Biochemist: The target is a HEPN domain-containing protein from Aquificales: MKEFFKVADDLYKIGLTYTGKKREFYFRSAVSRAYYGVLWFIRNYYSLRGTDLHGMARAVLAKNNIDLKNMLEMLGKVRNYADYYEKIPIDFDAKSVKFYIELAKSIVLRLKK

The starting minibinder is: MEDEDERVRREMKELRDEFYDIGDEFFKKLKSKDEDPFIKVAKIFVNFFNIPKSPGNRDPKEVIKKMKKYIKQLKEILKSAQ

Folding the sequences together gives this model.
Amino acid sequence: MKEFFKVADDLYKIGLTYTGKKREFYFRSAVSRAYYGVLWFIRNYYSLRGTDLHGMARAVLAKNNIDLKNMLEMLGKVRNYADYYEKIPIDFDAKSVKFYIELAKSIVLRLKK
Amino acid sequence: MEDEDERVRREMKELRDEFYDIGDEFFKKLKSKDEDPFIKVAKIFVNFFNIPKSPGNRDPKEVIKKMKKYIKQLKEILKSAQ
């Protein structure tokens, strides 16, 4: 999971050196990697097994902390937009993407003890 | 008409940028601190994200009012976490 956050940070830094659509693609990729960083941490931390890791991660967080589950769910929607949709109701600009990356890291930090 | 729609979109973007700036300050301050303020902030983050993005479904003034409300709440939590 730490590797995913480092990749997210690297993609963000690379994205900052570009403009336009190329910047957006790097930023979308950064958000996607940050989300999977959280997801893999949760899978390993709670020893989750099965085919619906996204749903299971939300379910286990809901039992332990509903506000963290809602934050993970929010990041999941942002990741969906980043990965699959050309037309989207959110922006992938520098401030937004930085916020999503730091939010992902914060979820992991709060789950640790 | 176009100018009003453009002005509303600009104001909403400015409010989102302000919210993200305050959020960044929060992430810097709370990395070394207790979790209690994080839960309060987490609720505000989710509520802000869920504000409807479509002006056609709601009065833009009501959307902006909600954005300002959550920004104010976030500022209060950040100030008290000193």

Structural biologist: All structures here, and all effects on binding, are computed rather than measured.

Biochemist: The first round is F38->I, in the binder's second helix. What does F38 touch, and what happens?

Structural biologist: It rests against the target's L68, M71, S106 and R110. The predicted effect is neutral, so the starting design remains our template, the best so far and the base for the next swap. Isoleucine keeps S106 and R110, and new contacts elsewhere, including a salt bridge from binder K43 to target D67, may offset its shorter reach.

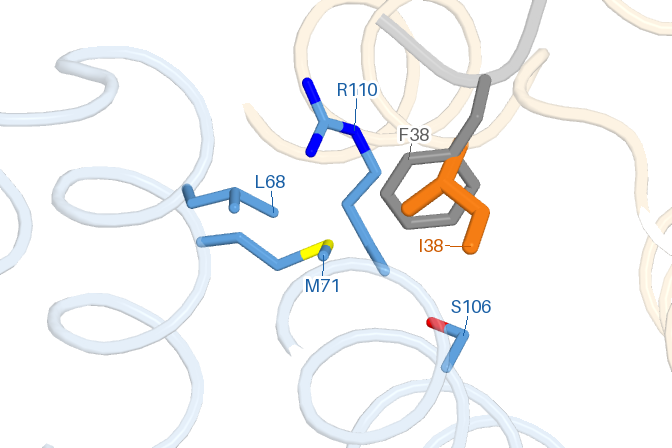
F38->I beside target L68, M71, S106 and R110, with the old side chain gray, the new one orange and target residues blue. The close-ups each come from a single predicted structure, whose polar contacts are dashed; the text follows the consensus of the predictions, so the two can differ.

Biochemist: What about F27->H, in the first helix?

Structural biologist: F27 lies across the target's F99, E102, L103 and S106. This swap has a negative predicted effect. Histidine retains only E102, probably because its smaller, more polar ring suits the hydrophobic F99 and L103 poorly.

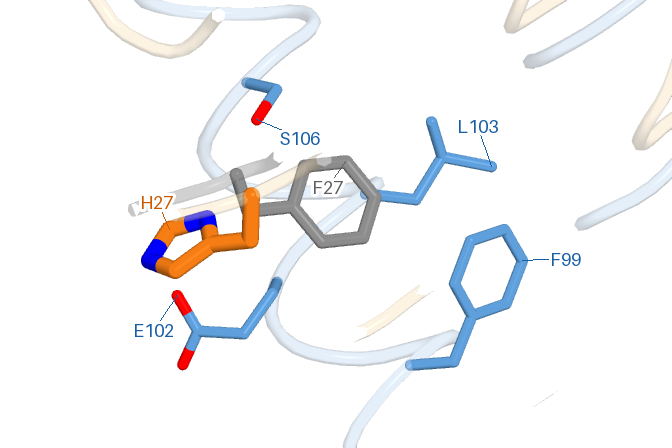
F27->H with target F99, E102, L103 and S106.

Biochemist: And F38->M, at the patch around target L68 and M71?

Structural biologist: The prediction is negative, and the binder cannot be placed reliably. Since isoleucine is tolerated, hydrophobicity alone seems insufficient; methionine may be too flexible to hold this spot.

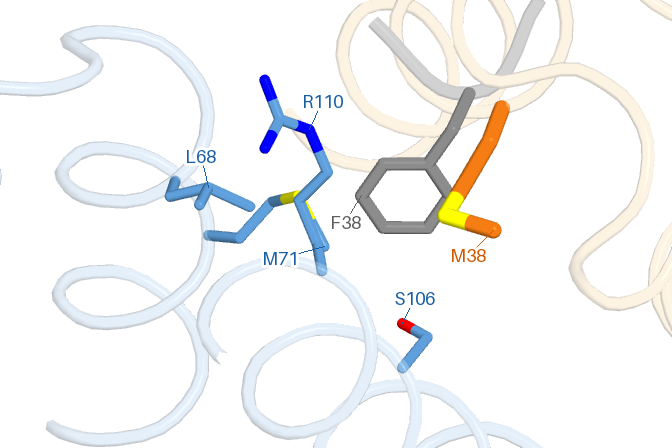
F38->M with target L68, M71, S106 and R110.

Biochemist: How does the pair F27->V/A42->I fare?

Structural biologist: F27 covers the target's F99 and L103 patch, while A42, in the second helix, meets target M71. Together the swaps are predicted to be negative, with no trustworthy arrangement to inspect. Valine may leave a gap or isoleucine may crowd its neighbours, but their effects cannot be separated.

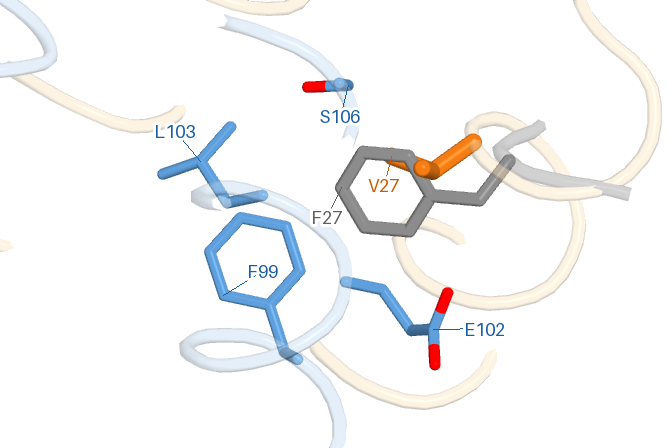
F27->V with target F99, E102, L103 and S106.

Biochemist: What does K43->L do?

Structural biologist: K43, on the second helix, leans against target D67. The predicted effect is strongly negative, and the binding geometry becomes uncertain. A plausible cause is the exchange of a positive charge for a greasy side chain beside an acid.

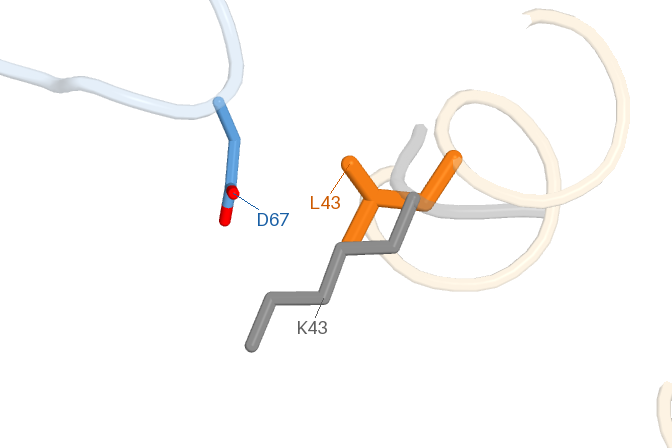
K43->L with target D67.

Biochemist: And Y20->S, back on the first helix?

Structural biologist: Y20 sits against the target's K95, S96 and F99. Here the computed effect is large and negative. No dependable model of the complex emerges, but serine is presumably too small to cover the surface that the ring does.

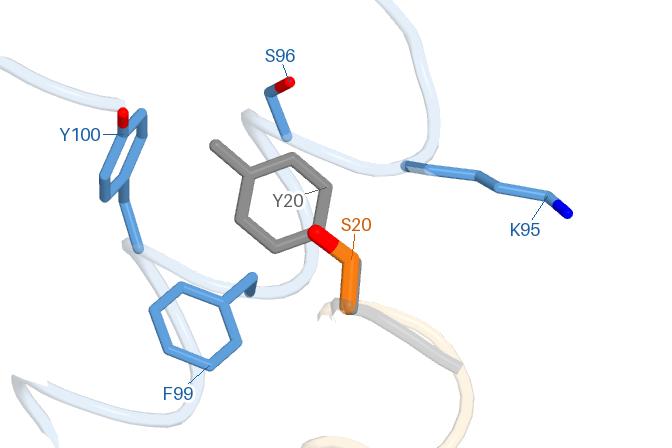
Y20->S, with the variant overlaid on the earlier design's pose, near target K95, S96, F99 and Y100.

Biochemist: What comes of D17->Y/Y20->T?

Structural biologist: Binder D17 touches target K95 and lies near the like-charged D93, one helical turn from the binder's Y20, which also meets K95. The pair is strongly negative in the predictions, leaving the new contacts unresolved. Losing the ring at 20 could explain this round and the previous one, though tyrosine at 17 may contribute.

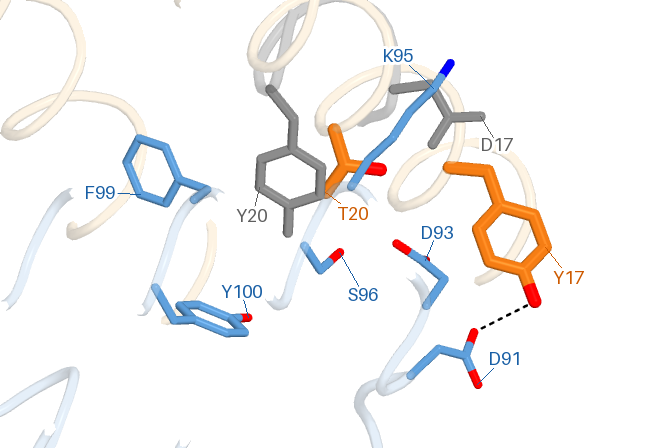
D17->Y/Y20->T with target D91, D93, K95, S96, F99 and Y100.

Biochemist: What about F38->K?

Structural biologist: This replaces the ring lying between the target's L68, M71, S106 and R110. The predicted effect is strongly negative, with no convincing placement of the binder. Lysine would put a charge beside hydrophobic residues and a positive arginine, probably a poorer match than either isoleucine or methionine.

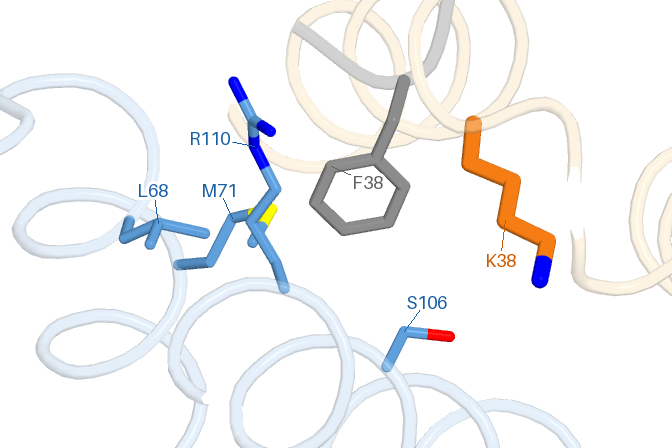
F38->K with target L68, M71, S106 and R110.

Biochemist: And E35->K/I39->S?

Structural biologist: E35, in a binder loop, forms a salt bridge with target R110, and I39, in the second helix, touches target D67. The prediction comes out neutral, so neither swap is kept. K35 finds no lasting partner, but S39 hydrogen-bonds to D67 and binder K43 gains a salt bridge there, perhaps balancing the loss.

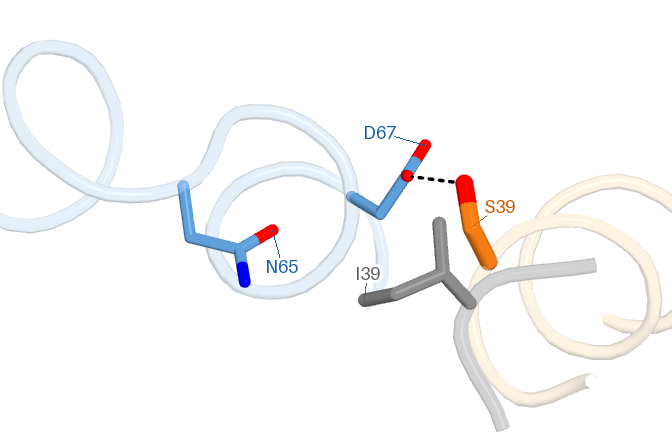
I39->S with target N65 and D67.

Biochemist: How about L30->I/A42->M?

Structural biologist: L30, in the first helix, has no consistent target contact, and A42 meets target M71. The predicted effect is again neutral, and the template stays. I30 grazes target S106, while M42 reaches both M71 and L103. There seems to be room for a longer side chain at 42, without evident benefit in this pair.

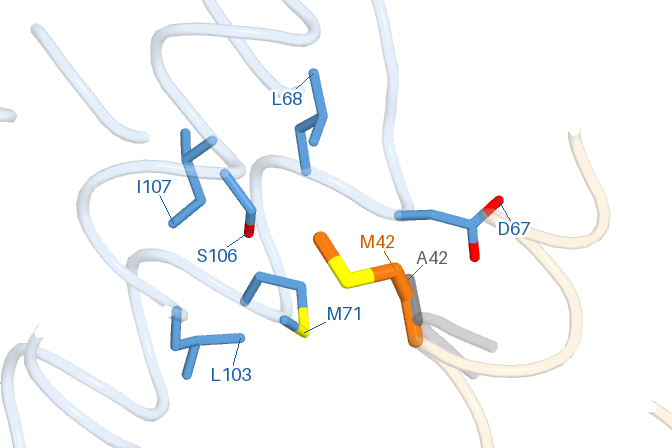
A42->M with target D67, L68, M71, L103, S106 and I107.

Biochemist: What happens with K31->A/A42->S?

Structural biologist: Loop residue K31 makes a salt bridge with target E102, and A42 still rests on target M71. The predicted effect is positive, making this the new template. A31 gives up the salt bridge and S42 keeps the M71 contact. The contacts don't explain the gain, and neither swap can be credited alone.

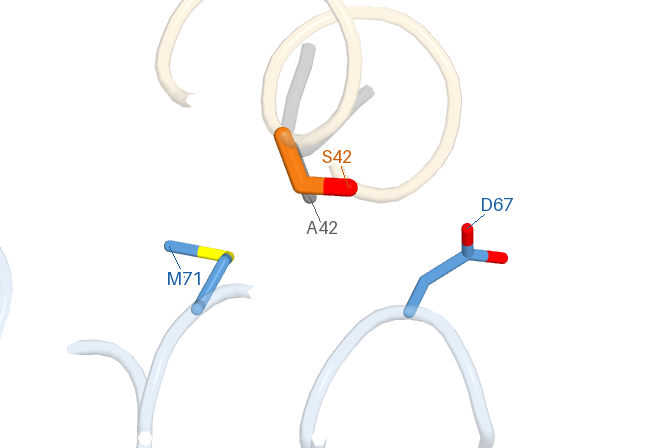
A42->S with target D67 and M71.

Biochemist: On that template, what does K53->E do?

Structural biologist: K53, on the second helix, lies against target P89. The swap has a positive predicted effect and is carried forward. Glutamate forms a salt bridge with target K77 and a hydrogen bond to Y81. Reversing the charge likely turns a nearby target lysine into a partner.

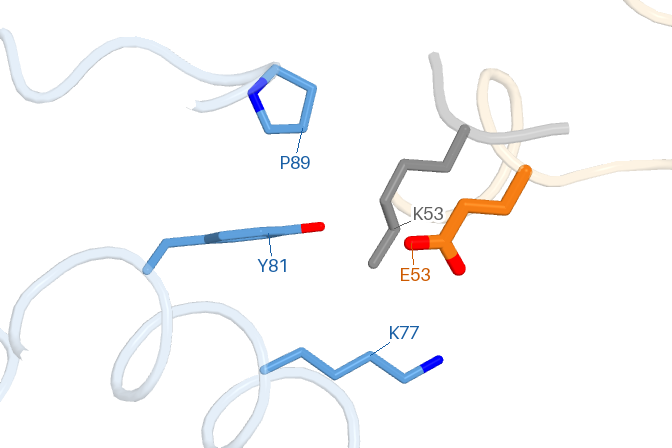
K53->E with target K77, Y81 and P89.

Biochemist: And F49->Y, a turn earlier on that helix?

Structural biologist: F49 nestles against the target's M74, K77 and V78. The computed effect is negative. Tyrosine keeps M74 and V78 but loses K77, and binder E53 loses its bonds to K77 and Y81. The added hydroxyl may fit badly on this largely nonpolar surface.

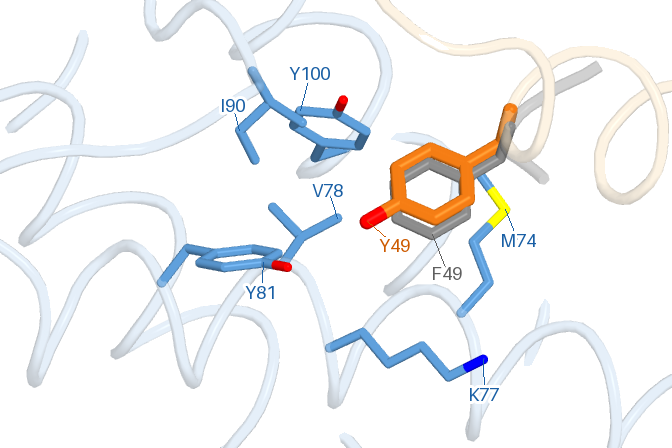
F49->Y with target M74, K77, V78, Y81, I90 and Y100.

Biochemist: What about D21->V?

Structural biologist: D21, on the first helix, lies against target K95 and forms a salt bridge with it. The effect is predicted to be negative. Valine still touches the lysine but cannot pair with its charge, which suggests that the acid matters more than contact alone.

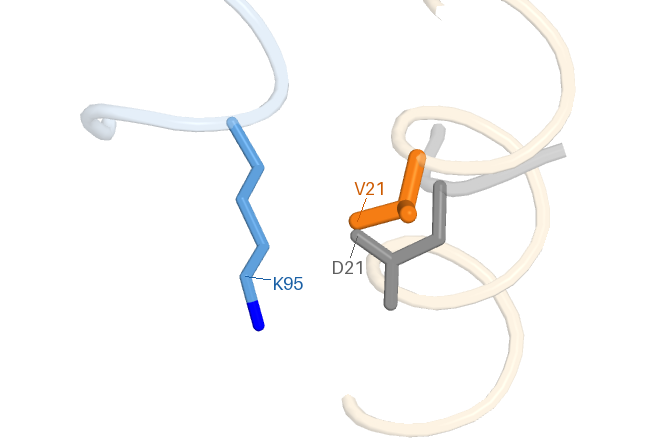
D21->V with target K95.

Biochemist: How does F27->L fare, where the ring meets target F99, E102, L103 and S106?

Structural biologist: The prediction is negative. Leucine holds all of those except S106, while binder F19 loses touch with target F99. Even a sizeable hydrophobic replacement apparently fails to reproduce the broad, flat ring.

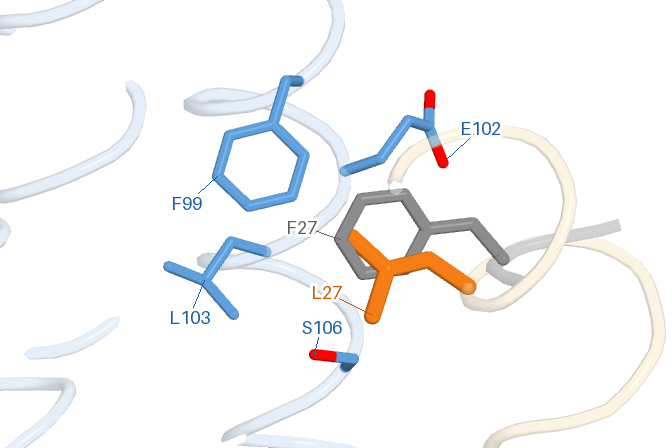
F27->L with target F99, E102, L103 and S106.

Biochemist: And L30->K?

Structural biologist: L30 has no regular partner on the target. With a neutral predicted effect, the swap is not retained. Lysine finds no partner either, as expected of a peripheral position. Binder E53 trades its bonds with target K77 and Y81 for a backbone hydrogen bond to P89, so those bonds may be replaceable.

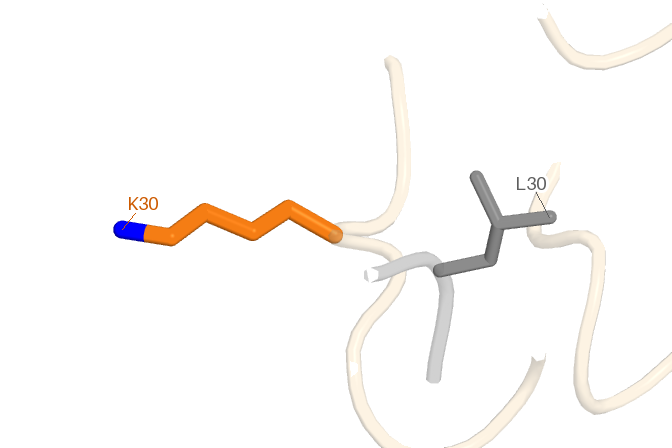
L30->K, with the old binder overlaid on the new pose and no target residue near enough to draw.

Biochemist: What does D34->N do in the binder's loop?

Structural biologist: D34 has a backbone hydrogen bond with target R110. The predicted effect is negative, and by a wide margin. N34 loses that bond and only brushes target K113, while contacts shift along the binder's second helix. The aspartate may help shape the loop, though the contacts hardly explain so large a drop.

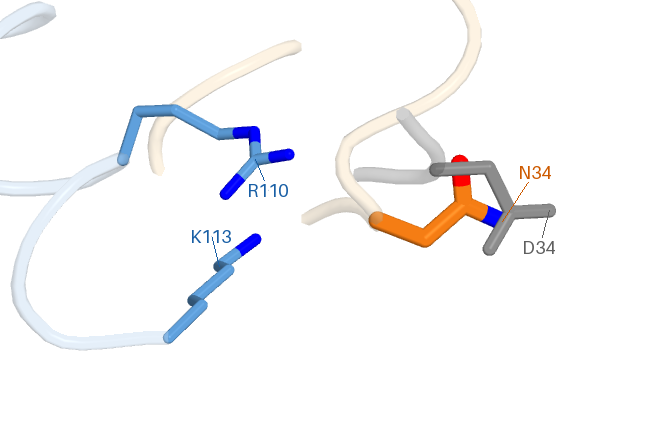
D34->N with target R110 and K113.

Biochemist: What about P52->V?

Structural biologist: P52, in the second helix, makes no persistent contact with the target. The predicted effect is positive, and the swap joins the template. Valine just skims target P89, while binder R16 and Y20 settle against target D91, Y20 with a hydrogen bond. Removing proline may let the helix adjust and seat the binder better.

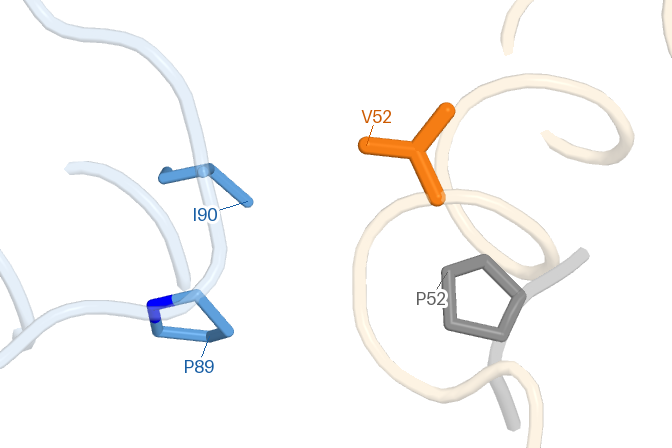
P52->V, with the old binder overlaid on the new pose, near target P89 and I90.

Biochemist: And F27->A?

Structural biologist: That removes the ring from the target's F99, E102, L103 and S106. The computed effect is negative, so F27 stays. Alanine reaches only E102, presumably leaving the hydrophobic patch poorly covered.

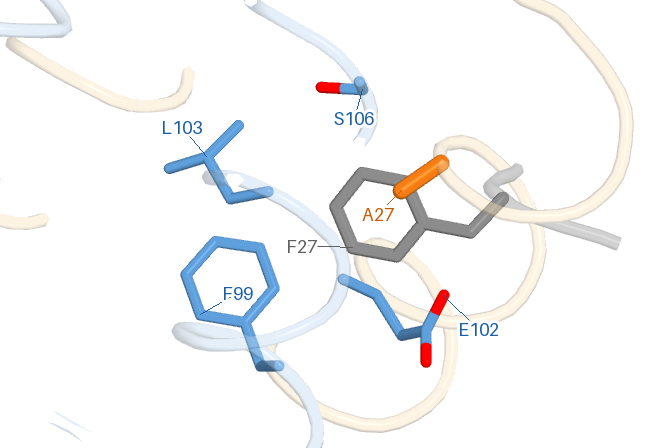
F27->A with target F99, E102, L103 and S106.

Biochemist: Which design comes out best overall?

Structural biologist: The one carrying K31->A/A42->S/P52->V/K53->E. Relative to the start, the predicted effect is strongly positive, and the interface is modelled with confidence. Its sequence is: MEDEDERVRREMKELRDEFYDIGDEFFKKLASKDEDPFIKVSKIFVNFFNIVESPGNRDPKEVIKKMKKYIKQLKEILKSAQ

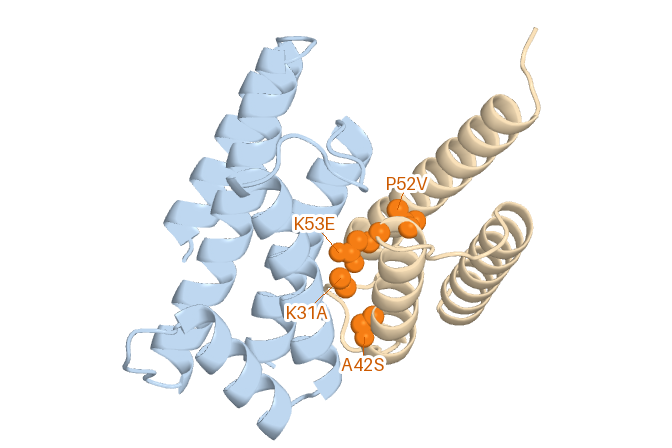
The whole final complex, with the target pale blue, the binder pale orange and the side chains of K31->A/A42->S/P52->V/K53->E as orange spheres.

Biochemist: So what does this target want from a binder?

Structural biologist: The predictions favor an aromatic core laid over the target's helices: binder Y20 on target K95, S96 and F99, binder F27 on F99 and L103, and binder F49 on M74 and V78. Binder position 38, facing target L68, M71 and R110, does best with phenylalanine or isoleucine. The binder's F19, F45 and V46 also line the interface, though no swap probes them.

Around that core, they favor complementary charges: binder D21 by target K95, binder K43 by target D67, and binder E53 by target K77. They also prefer aspartate at binder position 34, valine over proline at 52, and A31 with S42 as a pair. Position 30 appears tolerant.

For predicted binding, avoid shrinking the binder's rings at 20 and 27, adding a hydroxyl at 49, placing lysine or methionine at 38, or removing the charges at 21, 34 and 43.